The starting design was an 85-residue minibinder with three helices and a long loop between the first two. It lay against a largely helical surface of its target, a DUF4325 domain-containing protein from Methanosarcinales. All structures and binding effects described here were computed, and none was measured.

Target sequence: MKKCDTVDNEVVINIVEIIDDGICVTDGDGQKIYSVIENALSDGKKVIISFDGVIDLTSAFLNNAIGQLYGNFDEAYIRSKLSVINMDKNDRIILKMVVDRAKRFFDDPDHYIRVAKEVLGDDNGN

Starting binder sequence: NSSSEETKREVSNLKDEILGLARRFLGDDDDEEDVFSSSSSSSEAGELLSVALDFLDNLERYPFRNPSLLRKIVRKAREFIEEHQ

Computed backbone of the complex, before any changes:
Amino acid sequence: MKKCDTVDNEVVINIVEIIDDGICVTDGDGQKIYSVIENALSDGKKVIISFDGVIDLTSAFLNNAIGQLYGNFDEAYIRSKLSVINMDKNDRIILKMVVDRAKRFFDDPDHYIRVAKEVLGDDNGN
Amino acid sequence: NSSSEETKREVSNLKDEILGLARRFLGDDDDEEDVFSSSSSSSEAGELLSVALDFLDNLERYPFRNPSLLRKIVRKAREFIEEHQ
């Protein structure tokens, strides 16, 4: 049986190949990618996510695909195992904000809720 | 159709503003850093923009919702960044 083109402890995940679309905007698209990443990380593999061919994406997609990982894996594990390639600057900015929020949310979900409430009711109280 | 199209247009404009504010906050040269690094900025502007992105996702998914809250969040983020320049 012939091995895949992946290195022994490494896998490259091509978003467009999995979604079959360069426009990555739905929660369902995010969940498909999440499942593939989660399985590979659970197997102890390094994961490289390729954004080659991605035309458009949303923070919702990135949160569902990547942000949710912080609910199941430690920050250090993700940092050591997960990386991205072929991502333009604007999309990297969105991803960094999604990742930073996910770290804070899963570490202290009450803080995030408190900040949101402060914005909503800063003068009127809640 | 017109109410839904107005909302989508406003959401797109607010998305552009959020990205512009994020670039000012994070700077141009962050593409060299690993996105998953343990050292991340923790400031009120970053938290406000993060909340704005969450609300933006909600509006893009459910366009029948009113974007007025997103406008308020973005305005507060802009004011904070400008006061702490």
């Amino acid at each position: 049986m012939k091995k895949c083109d992946t290195v022994d402890n490494e896998v490259v995940i091509n978003i467009v190949e999995i979604i079959d679309d360069g426009i990555c905007v739905t929660d369902g698209d995010g969940q498909k990618i999440y499942s593939v990443i989660e399985n590979a990380l659970s197997d102890g593999k390094k994961v490289i996510i390729s954004f080659d061919g991605v035309i458009d994406l949303t923070s919702a997609f990135l949160n569902n695909a990547i942000g949710q990982l912080y609910g199941n894996f430690d920050e250090a594990y993700i940092r050591s195992k997960l990386s991205v390639i072929n991502m333009d600057k604007n999309d990297r900015i969105i991803l960094k904000m999604v990742v930073d929020r996910a770290k804070r949310f899963f570490d202290d979900p009450d803080h995030y809720i408190r900040v949101a409430k402060e914005v909503l009711g800063d003068d009127n109280g809640n | 159709n017109s109410s839904s199209e107005e909302t989508k247009r406003e959401v797109s404009n607010l998305k552009d503003e959020i990205l512009g504010l994020a670039r000012r906050f994070l700077g141009d040269d962050d593409d060299e850093e690993d996105v998953f690094s343990s050292s991340s900025s923790s400031s009120e502007a970053g938290e406000l923009l993060s909340v704005a992105l969450d609300f933006l996702d909600n509006l893009e998914r459910y366009p029948f919702r009113n974007p007025s809250l997103l406008r308020k969040i973005v305005r507060k983020a802009r004011e904070f960044i400008e006061e702490h320049q």

The binder's first helix rested on the target's Ile93, Ile94 and Met97. Its loop set Phe36 among the target's Ile66, Leu82, Ser83, Val84 and Val99. The second helix reached from the target's Ser59 past Arg101 to Val119, and the third met Val119 and Leu120.

## Variant 1

With arginine in place of Lys15 and alanine in place of Glu47 in the binder, computed binding stayed about level. Position 15, in the first helix, only grazed the target with either side chain. In the second helix, Ala47 still touched the target's Val115 but gave up Arg104 and a hydrogen bond to His111, suggesting that those contacts contributed little here. Neither mutation was kept.

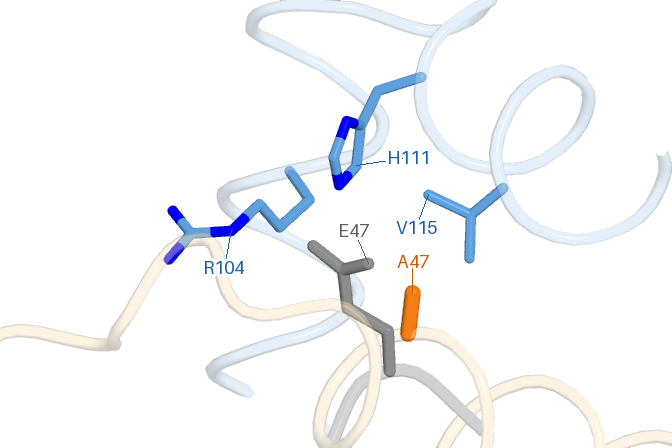
Alanine in place of binder Glu47 near Arg104, His111 and Val115, with the old side chain gray, the new one orange and target residues blue. The close-ups each come from a single predicted structure, whose polar contacts are dashed; a bond that most other predictions lack is treated as absent in the text.

## Variant 2

This variant had tyrosine in place of Leu26, alanine in place of Asp30 and alanine in place of Ser37. Computed binding went up sharply. Leu26, in the first helix, had scarcely reached the target, whereas Tyr26 lay against the target's Lys96, Met97 and Asp100 and hydrogen-bonded to Asp100. Tyrosine plausibly suits this spot by pairing a broad ring with a polar tip.

In the loop, Ala30 gained a backbone hydrogen bond to the target's Arg92, and Ala37 added one to Lys96 while keeping that to Lys103. The three contributions could not be separated, and all were carried forward in the best design so far.

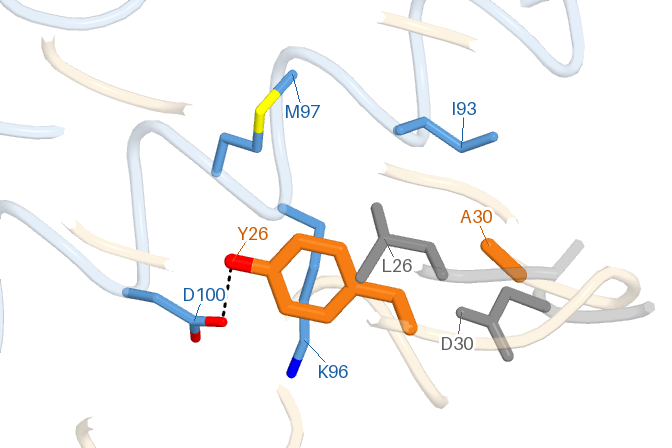
Tyrosine in place of binder Leu26 and alanine in place of Asp30, with target Ile93, Lys96, Met97 and Asp100.

## Variant 3

Given asparagine in place of Phe36 and isoleucine in place of Leu48, the modelled interface deteriorated. Asn36 hydrogen-bonded to the target's Tyr70 and touched Arg79, but left the largely nonpolar pocket around Leu82, Val84 and Val99. Ile48 met the target's Val119 just as leucine had, so losing the ring was the likelier cause. Both mutations were dropped.

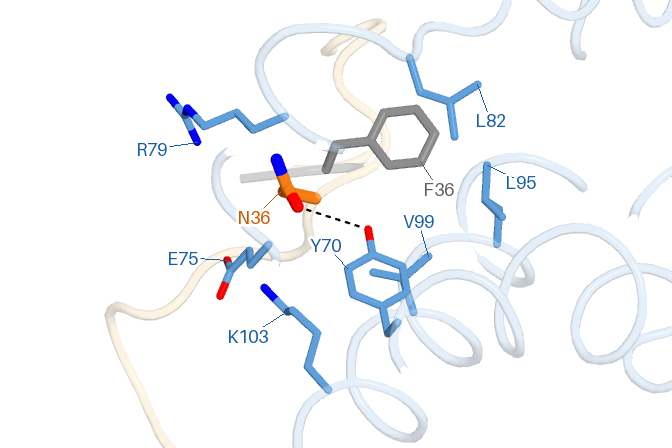
Asparagine in place of binder Phe36, with target Tyr70, Arg79, Leu82 and Val99.

## Variant 4

Phenylalanine in place of Ile18, glutamate in place of Asp31 and leucine in place of Phe36 sent computed binding far down. No reliable bound arrangement emerged, so there were no new contacts to read. The binder's Ile18 and Asp31 had been marginal to the interface. Leucine may have matched the pocket less well than phenylalanine, but any of the three rejected mutations could have been responsible.

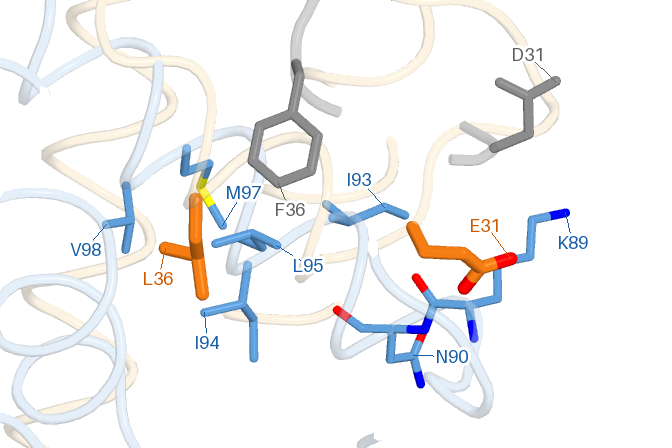
Leucine in place of binder Phe36 and glutamate in place of Asp31, laid onto the earlier design's pose, with target Lys89, Ile93, Leu95 and Val98.

## Variant 5

With tryptophan in place of Phe36 and glutamate in place of Leu49, the modelled interface deteriorated severely. The binder's position was again uncertain. Tryptophan enlarged the ring at the pocket, while glutamate put a charge in the second helix where leucine had brushed the target's Met97. Either might have been disruptive, and neither was retained.

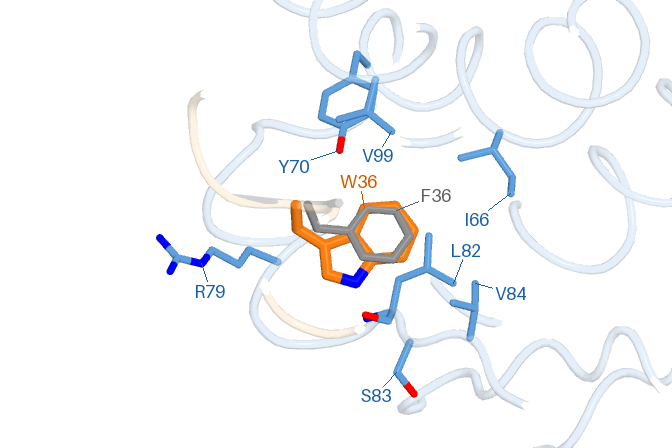
Tryptophan in place of binder Phe36, with target Ile66, Leu82, Val84 and Val99.

## Variant 6

Proline in place of Val35 came with alanine in place of Lys72, and computed binding went up. Val35 had touched the target's Arg92 and Leu95, whereas Pro35 sat against Leu95 and Lys96. The loop's backbone hydrogen bond to the target's Arg92 passed from Ala30 to Asp31. Proline restricts the backbone and may have steadied the loop beside Phe36. Position 72, in the third helix, had no lasting target contact either way. Both mutations entered the best design so far.

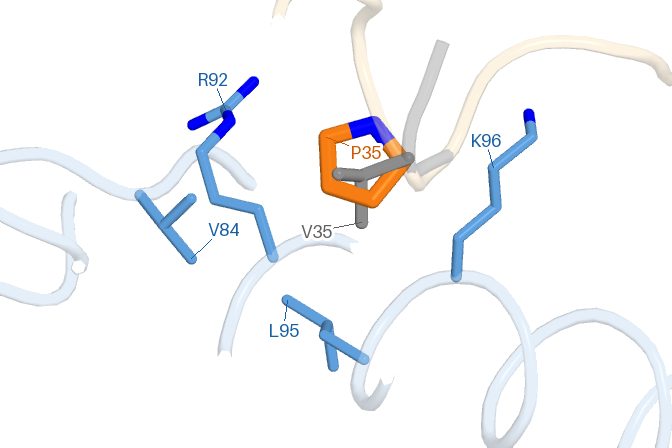
Proline in place of binder Val35, with target Val84, Arg92, Leu95 and Lys96.

## Variant 7

Here the binder had threonine in place of Ser41, tyrosine in place of Glu60 and serine in place of Ala72. Computed binding went down steeply. Glu60, in the second helix, had hydrogen-bonded to both the backbone and side chain of the target's Ser59, and Tyr60 traded these for a bond to the target's Asp56. The binder's Leu53 also lost the target's Val98 and Arg101. These losses probably outweighed Thr41's new backbone bond to the target's Arg104, while Ser72 stayed clear of the interface. The variant was discarded.

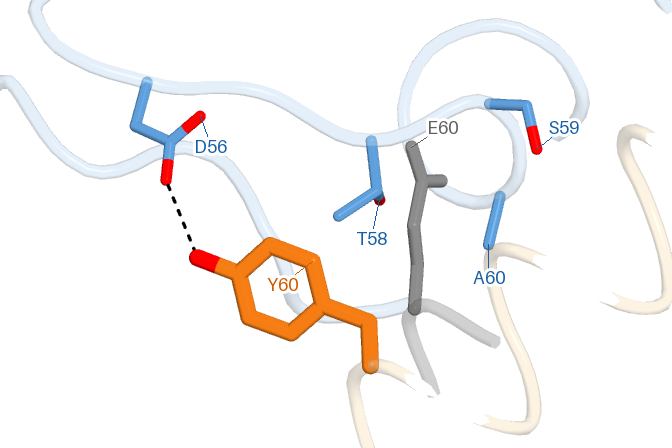
Tyrosine in place of binder Glu60, with target Asp56, Thr58, Ser59 and Ala60.

## Variant 8

The modelled interface deteriorated greatly with histidine in place of Tyr26, phenylalanine in place of Leu49 and alanine in place of Leu53. No dependable complex was predicted. All three binder positions had bordered the target's Met97, and Leu53 had also covered Val98 and Arg101. Shortening two well-engaged side chains may have left this patch exposed, though the bulkier Phe49 could also have interfered. None was kept.

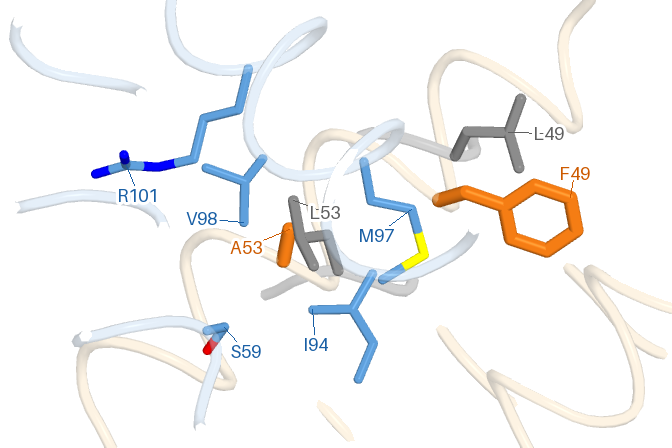
Alanine in place of binder Leu53 and phenylalanine in place of Leu49, with target Met97, Val98 and Arg101.

## Variant 9

The binder received aspartate in place of Arg23, aspartate in place of Tyr26 and glutamate in place of Ala37. Computed binding went far down, with no trustworthy placement on the target. Arg23, in the first helix, had hydrogen-bonded to the target's Asn90 and leaned on Ile93. Aspartate has little nonpolar surface to offer there, and at position 26 it might also repel the target's Asp100. Ala37 had bonded through its backbone to the target's Lys103. All three mutations were set aside.

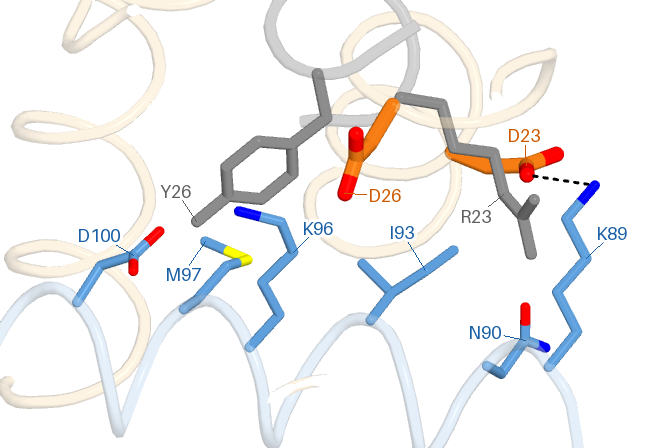
Aspartate in place of binder Arg23 and Tyr26, with target Asn90, Ile93, Lys96 and Asp100.

## Variant 10

With proline in place of Ser39, proline in place of Ser43 and leucine in place of Asp54, the modelled interface improved. Position 54, in the second helix, exchanged a salt bridge with the target's Arg101 for nonpolar contact with Ala116 and Leu120. The binder's Asp57 paired with that arginine, which may have made Asp54 dispensable. In the loop, Pro39 settled against the target's Asp100, which serine had only skimmed. Pro43 had no steady target contact but may have stiffened the start of the second helix. The trio shared the credit, and this became the best design so far.

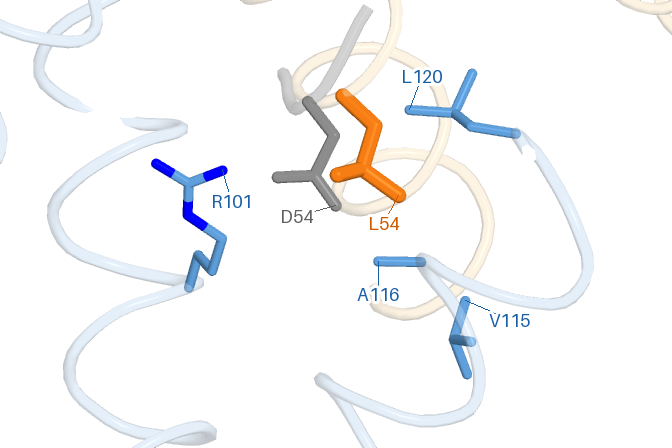
Leucine in place of binder Asp54, with target Arg101, Val115, Ala116 and Leu120.

## Variant 11

Asparagine in place of Arg23, asparagine in place of Ser42 and lysine in place of Leu48 brought computed binding down heavily. Asn23 still touched the target's Ile93 but lost the hydrogen bond to Asn90, and Asn42 remained unengaged. Lys48 formed a salt bridge with the target's Glu118, yet the binder shifted, and Tyr26 lost its bond to the backbone of the target's Lys96. The new charge pair apparently could not compensate, and the variant was dropped.

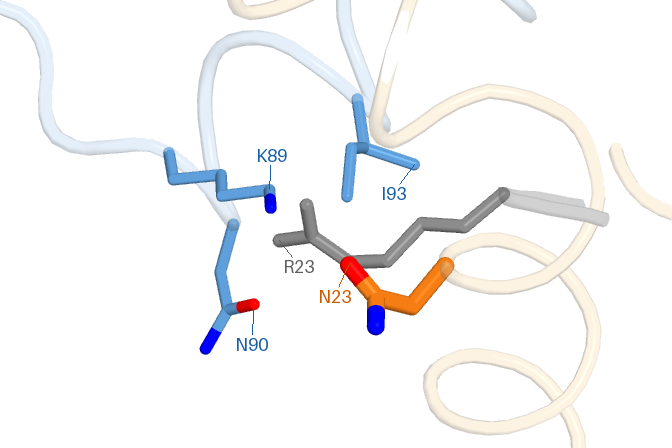
Asparagine in place of binder Arg23, with target Lys89, Asn90 and Ile93.

## Variant 12

This variant carried valine in place of Leu19, tryptophan in place of Phe36 and proline in place of Ser38. The modelled interface deteriorated badly. Trp36 kept the pocket contacts and added the target's Arg79 and Leu95, Val19 held on to the target's Asn90 and Ile94, and Pro38 stayed peripheral. Those contacts did not explain the decline. Elsewhere, the binder's Tyr26, Glu33 and Pro35 each lost an interaction with the target's Lys96, so the larger ring may have displaced its neighbours. Nothing was carried forward.

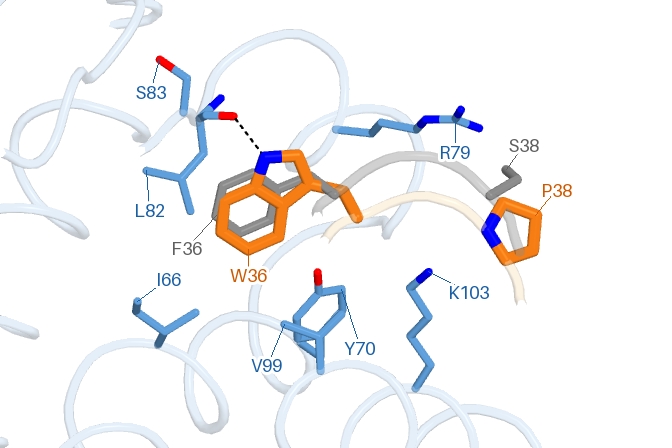
Tryptophan in place of binder Phe36 and proline in place of Ser38, with target Ile66, Arg79, Leu82 and Lys103.

## Variant 13

Computed binding went down sharply with arginine in place of Leu53 and glycine in place of Lys76. Arg53 touched the target's Ser59 and Met97 but left Val98 and Arg101, and the binder's Asp57 lost its salt bridge to Arg101. A positive charge probably fitted poorly beside that arginine and its nonpolar neighbours. In the third helix, Gly76 also forfeited lysine's hydrogen bond to the backbone of the target's Leu120. Both mutations were rejected.

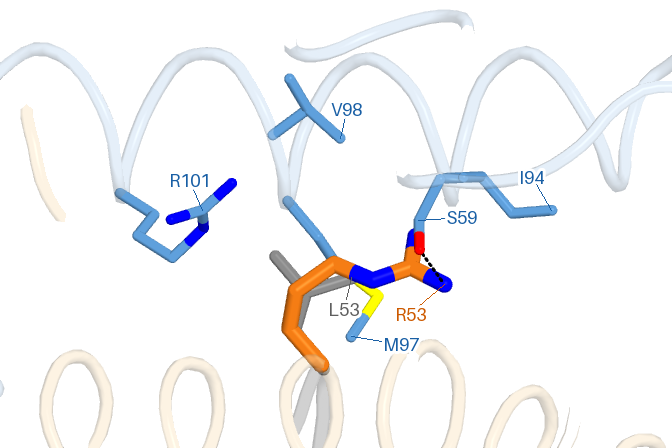
Arginine in place of binder Leu53, with target Ser59, Met97, Val98 and Arg101.

## Variant 14

With leucine in place of Glu33, tryptophan in place of Phe36 and arginine in place of Leu53, the modelled interface deteriorated greatly. In the loop, Leu33 lay along the target's Arg92, Ile93 and Lys96 but lost the salt bridge to Lys96 and the backbone bond to Arg92. Trp36 occupied the pocket, while Arg53 again missed the target's Val98 and Arg101. With several plausible causes, none could be singled out, and the variant was not kept.

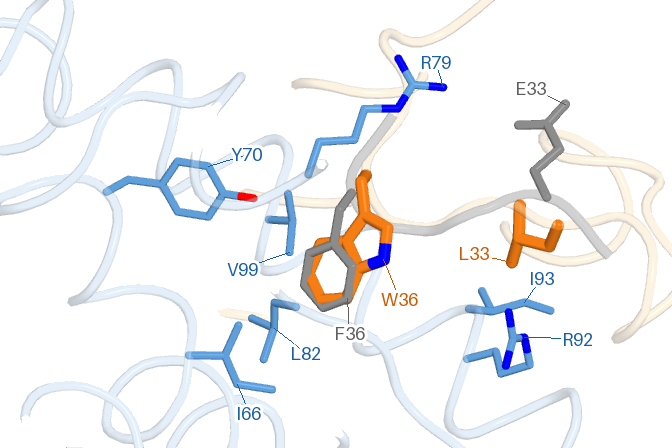
Tryptophan in place of binder Phe36 and leucine in place of Glu33, with target Ile66, Leu82, Arg92 and Ile93.

## Variant 15

Asparagine in place of Arg23 was paired with alanine in place of Ile73, and computed binding went far down. Asn23 made only glancing contact with the target's Lys89 and Ile93 and again missed Asn90, suggesting that arginine's reach mattered. Ile73 had no steady target contact, and Ala73 only grazed the target's Val119, but the smaller residue might have loosened the binder's own fold. Neither mutation was adopted.

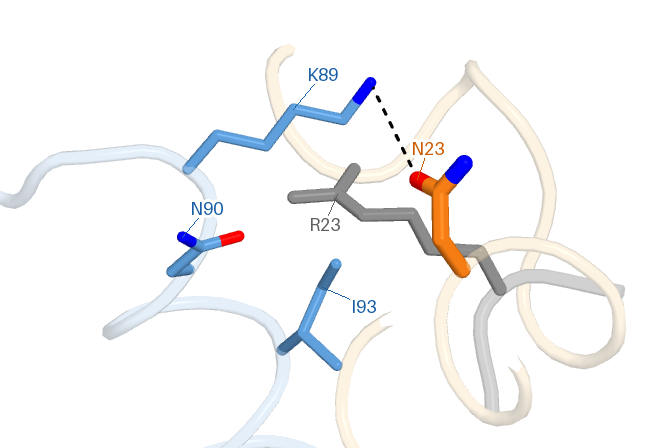
Asparagine in place of binder Arg23, beside target Lys89, Asn90 and Ile93.

## Variant 16

Given leucine in place of Glu33 and isoleucine in place of Ala52, the modelled interface deteriorated severely. Leu33 again gave up the salt bridge to the target's Lys96. Ile52, in the second helix, met the target's Val119, whereas alanine had brushed Met97. The binder shifted, and Tyr26 lost its hydrogen bonds to the target's Lys96 and Asp100. Either the lost charge or the added bulk could have unseated it, and both mutations were dropped.

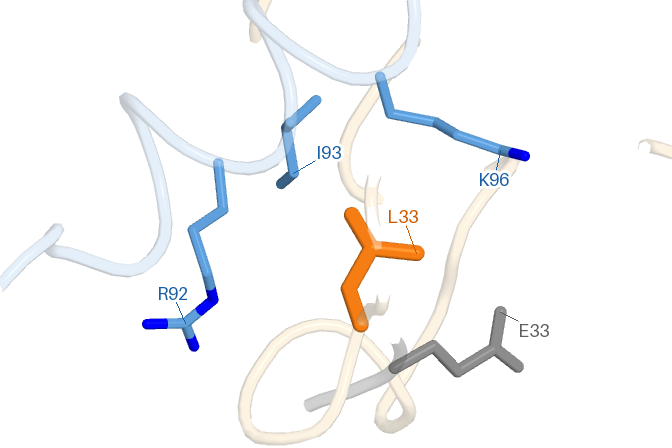
Leucine in place of binder Glu33, with target Arg92, Ile93 and Lys96.

## Variant 17

With tryptophan in place of Phe36 and aspartate in place of Glu44, computed binding went down steeply. The binder could not be placed with confidence. Glu44, in the second helix, had made no lasting target contact, so the larger ring was the likelier cause, although tryptophan was never tried alone. The variant was discarded.

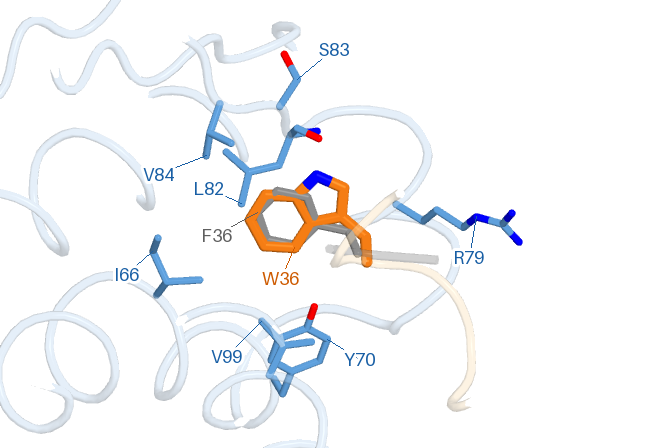
Tryptophan in place of binder Phe36, with target Ile66, Tyr70, Leu82 and Val99.

## What this target wants

The best design overall was variant 10, which carried Tyr26, Ala30, Pro35, Ala37, Pro39, Pro43, Leu54 and Ala72. Its interface was confidently modelled, and its computed binding was far above that of the starting design.

Final binder sequence: NSSSEETKREVSNLKDEILGLARRFYGDDADEEDPFASPSSSPEAGELLSVALLFLDNLERYPFRNPSLLRAIVRKAREFIEEHQ

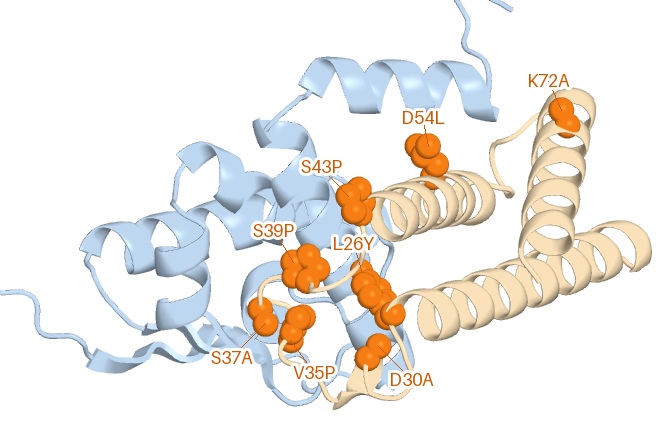
The whole final complex, with the target pale blue, the binder pale orange and side chains that differ from the start as orange spheres.

Most mutations came in groups, so these preferences are inferences. In the binder's first helix, the predictions favored tyrosine at 26 against the target's Lys96, Met97 and Asp100, and a long arginine at 23 reaching Asn90 and Ile93. In the loop, they favored phenylalanine at 36 in the pocket around the target's Leu82, Val84 and Val99, prolines at 35 and 39, and glutamate at 33 facing the target's Lys96. In the second helix, they favored leucine at 53 over the target's Met97 and Val98, leucine at 54 against Ala116 and Leu120, and acidic residues at 57 and 60 serving the target's Arg101 and Ser59.

The predictions argued against smaller or larger residues at binder position 36, shorter ones at 23 and 26, alanine or arginine at 53, leucine at 33 and tyrosine at 60. New contacts seldom raised computed binding when established ones around the target's Lys96 and Arg101 were lost without replacement.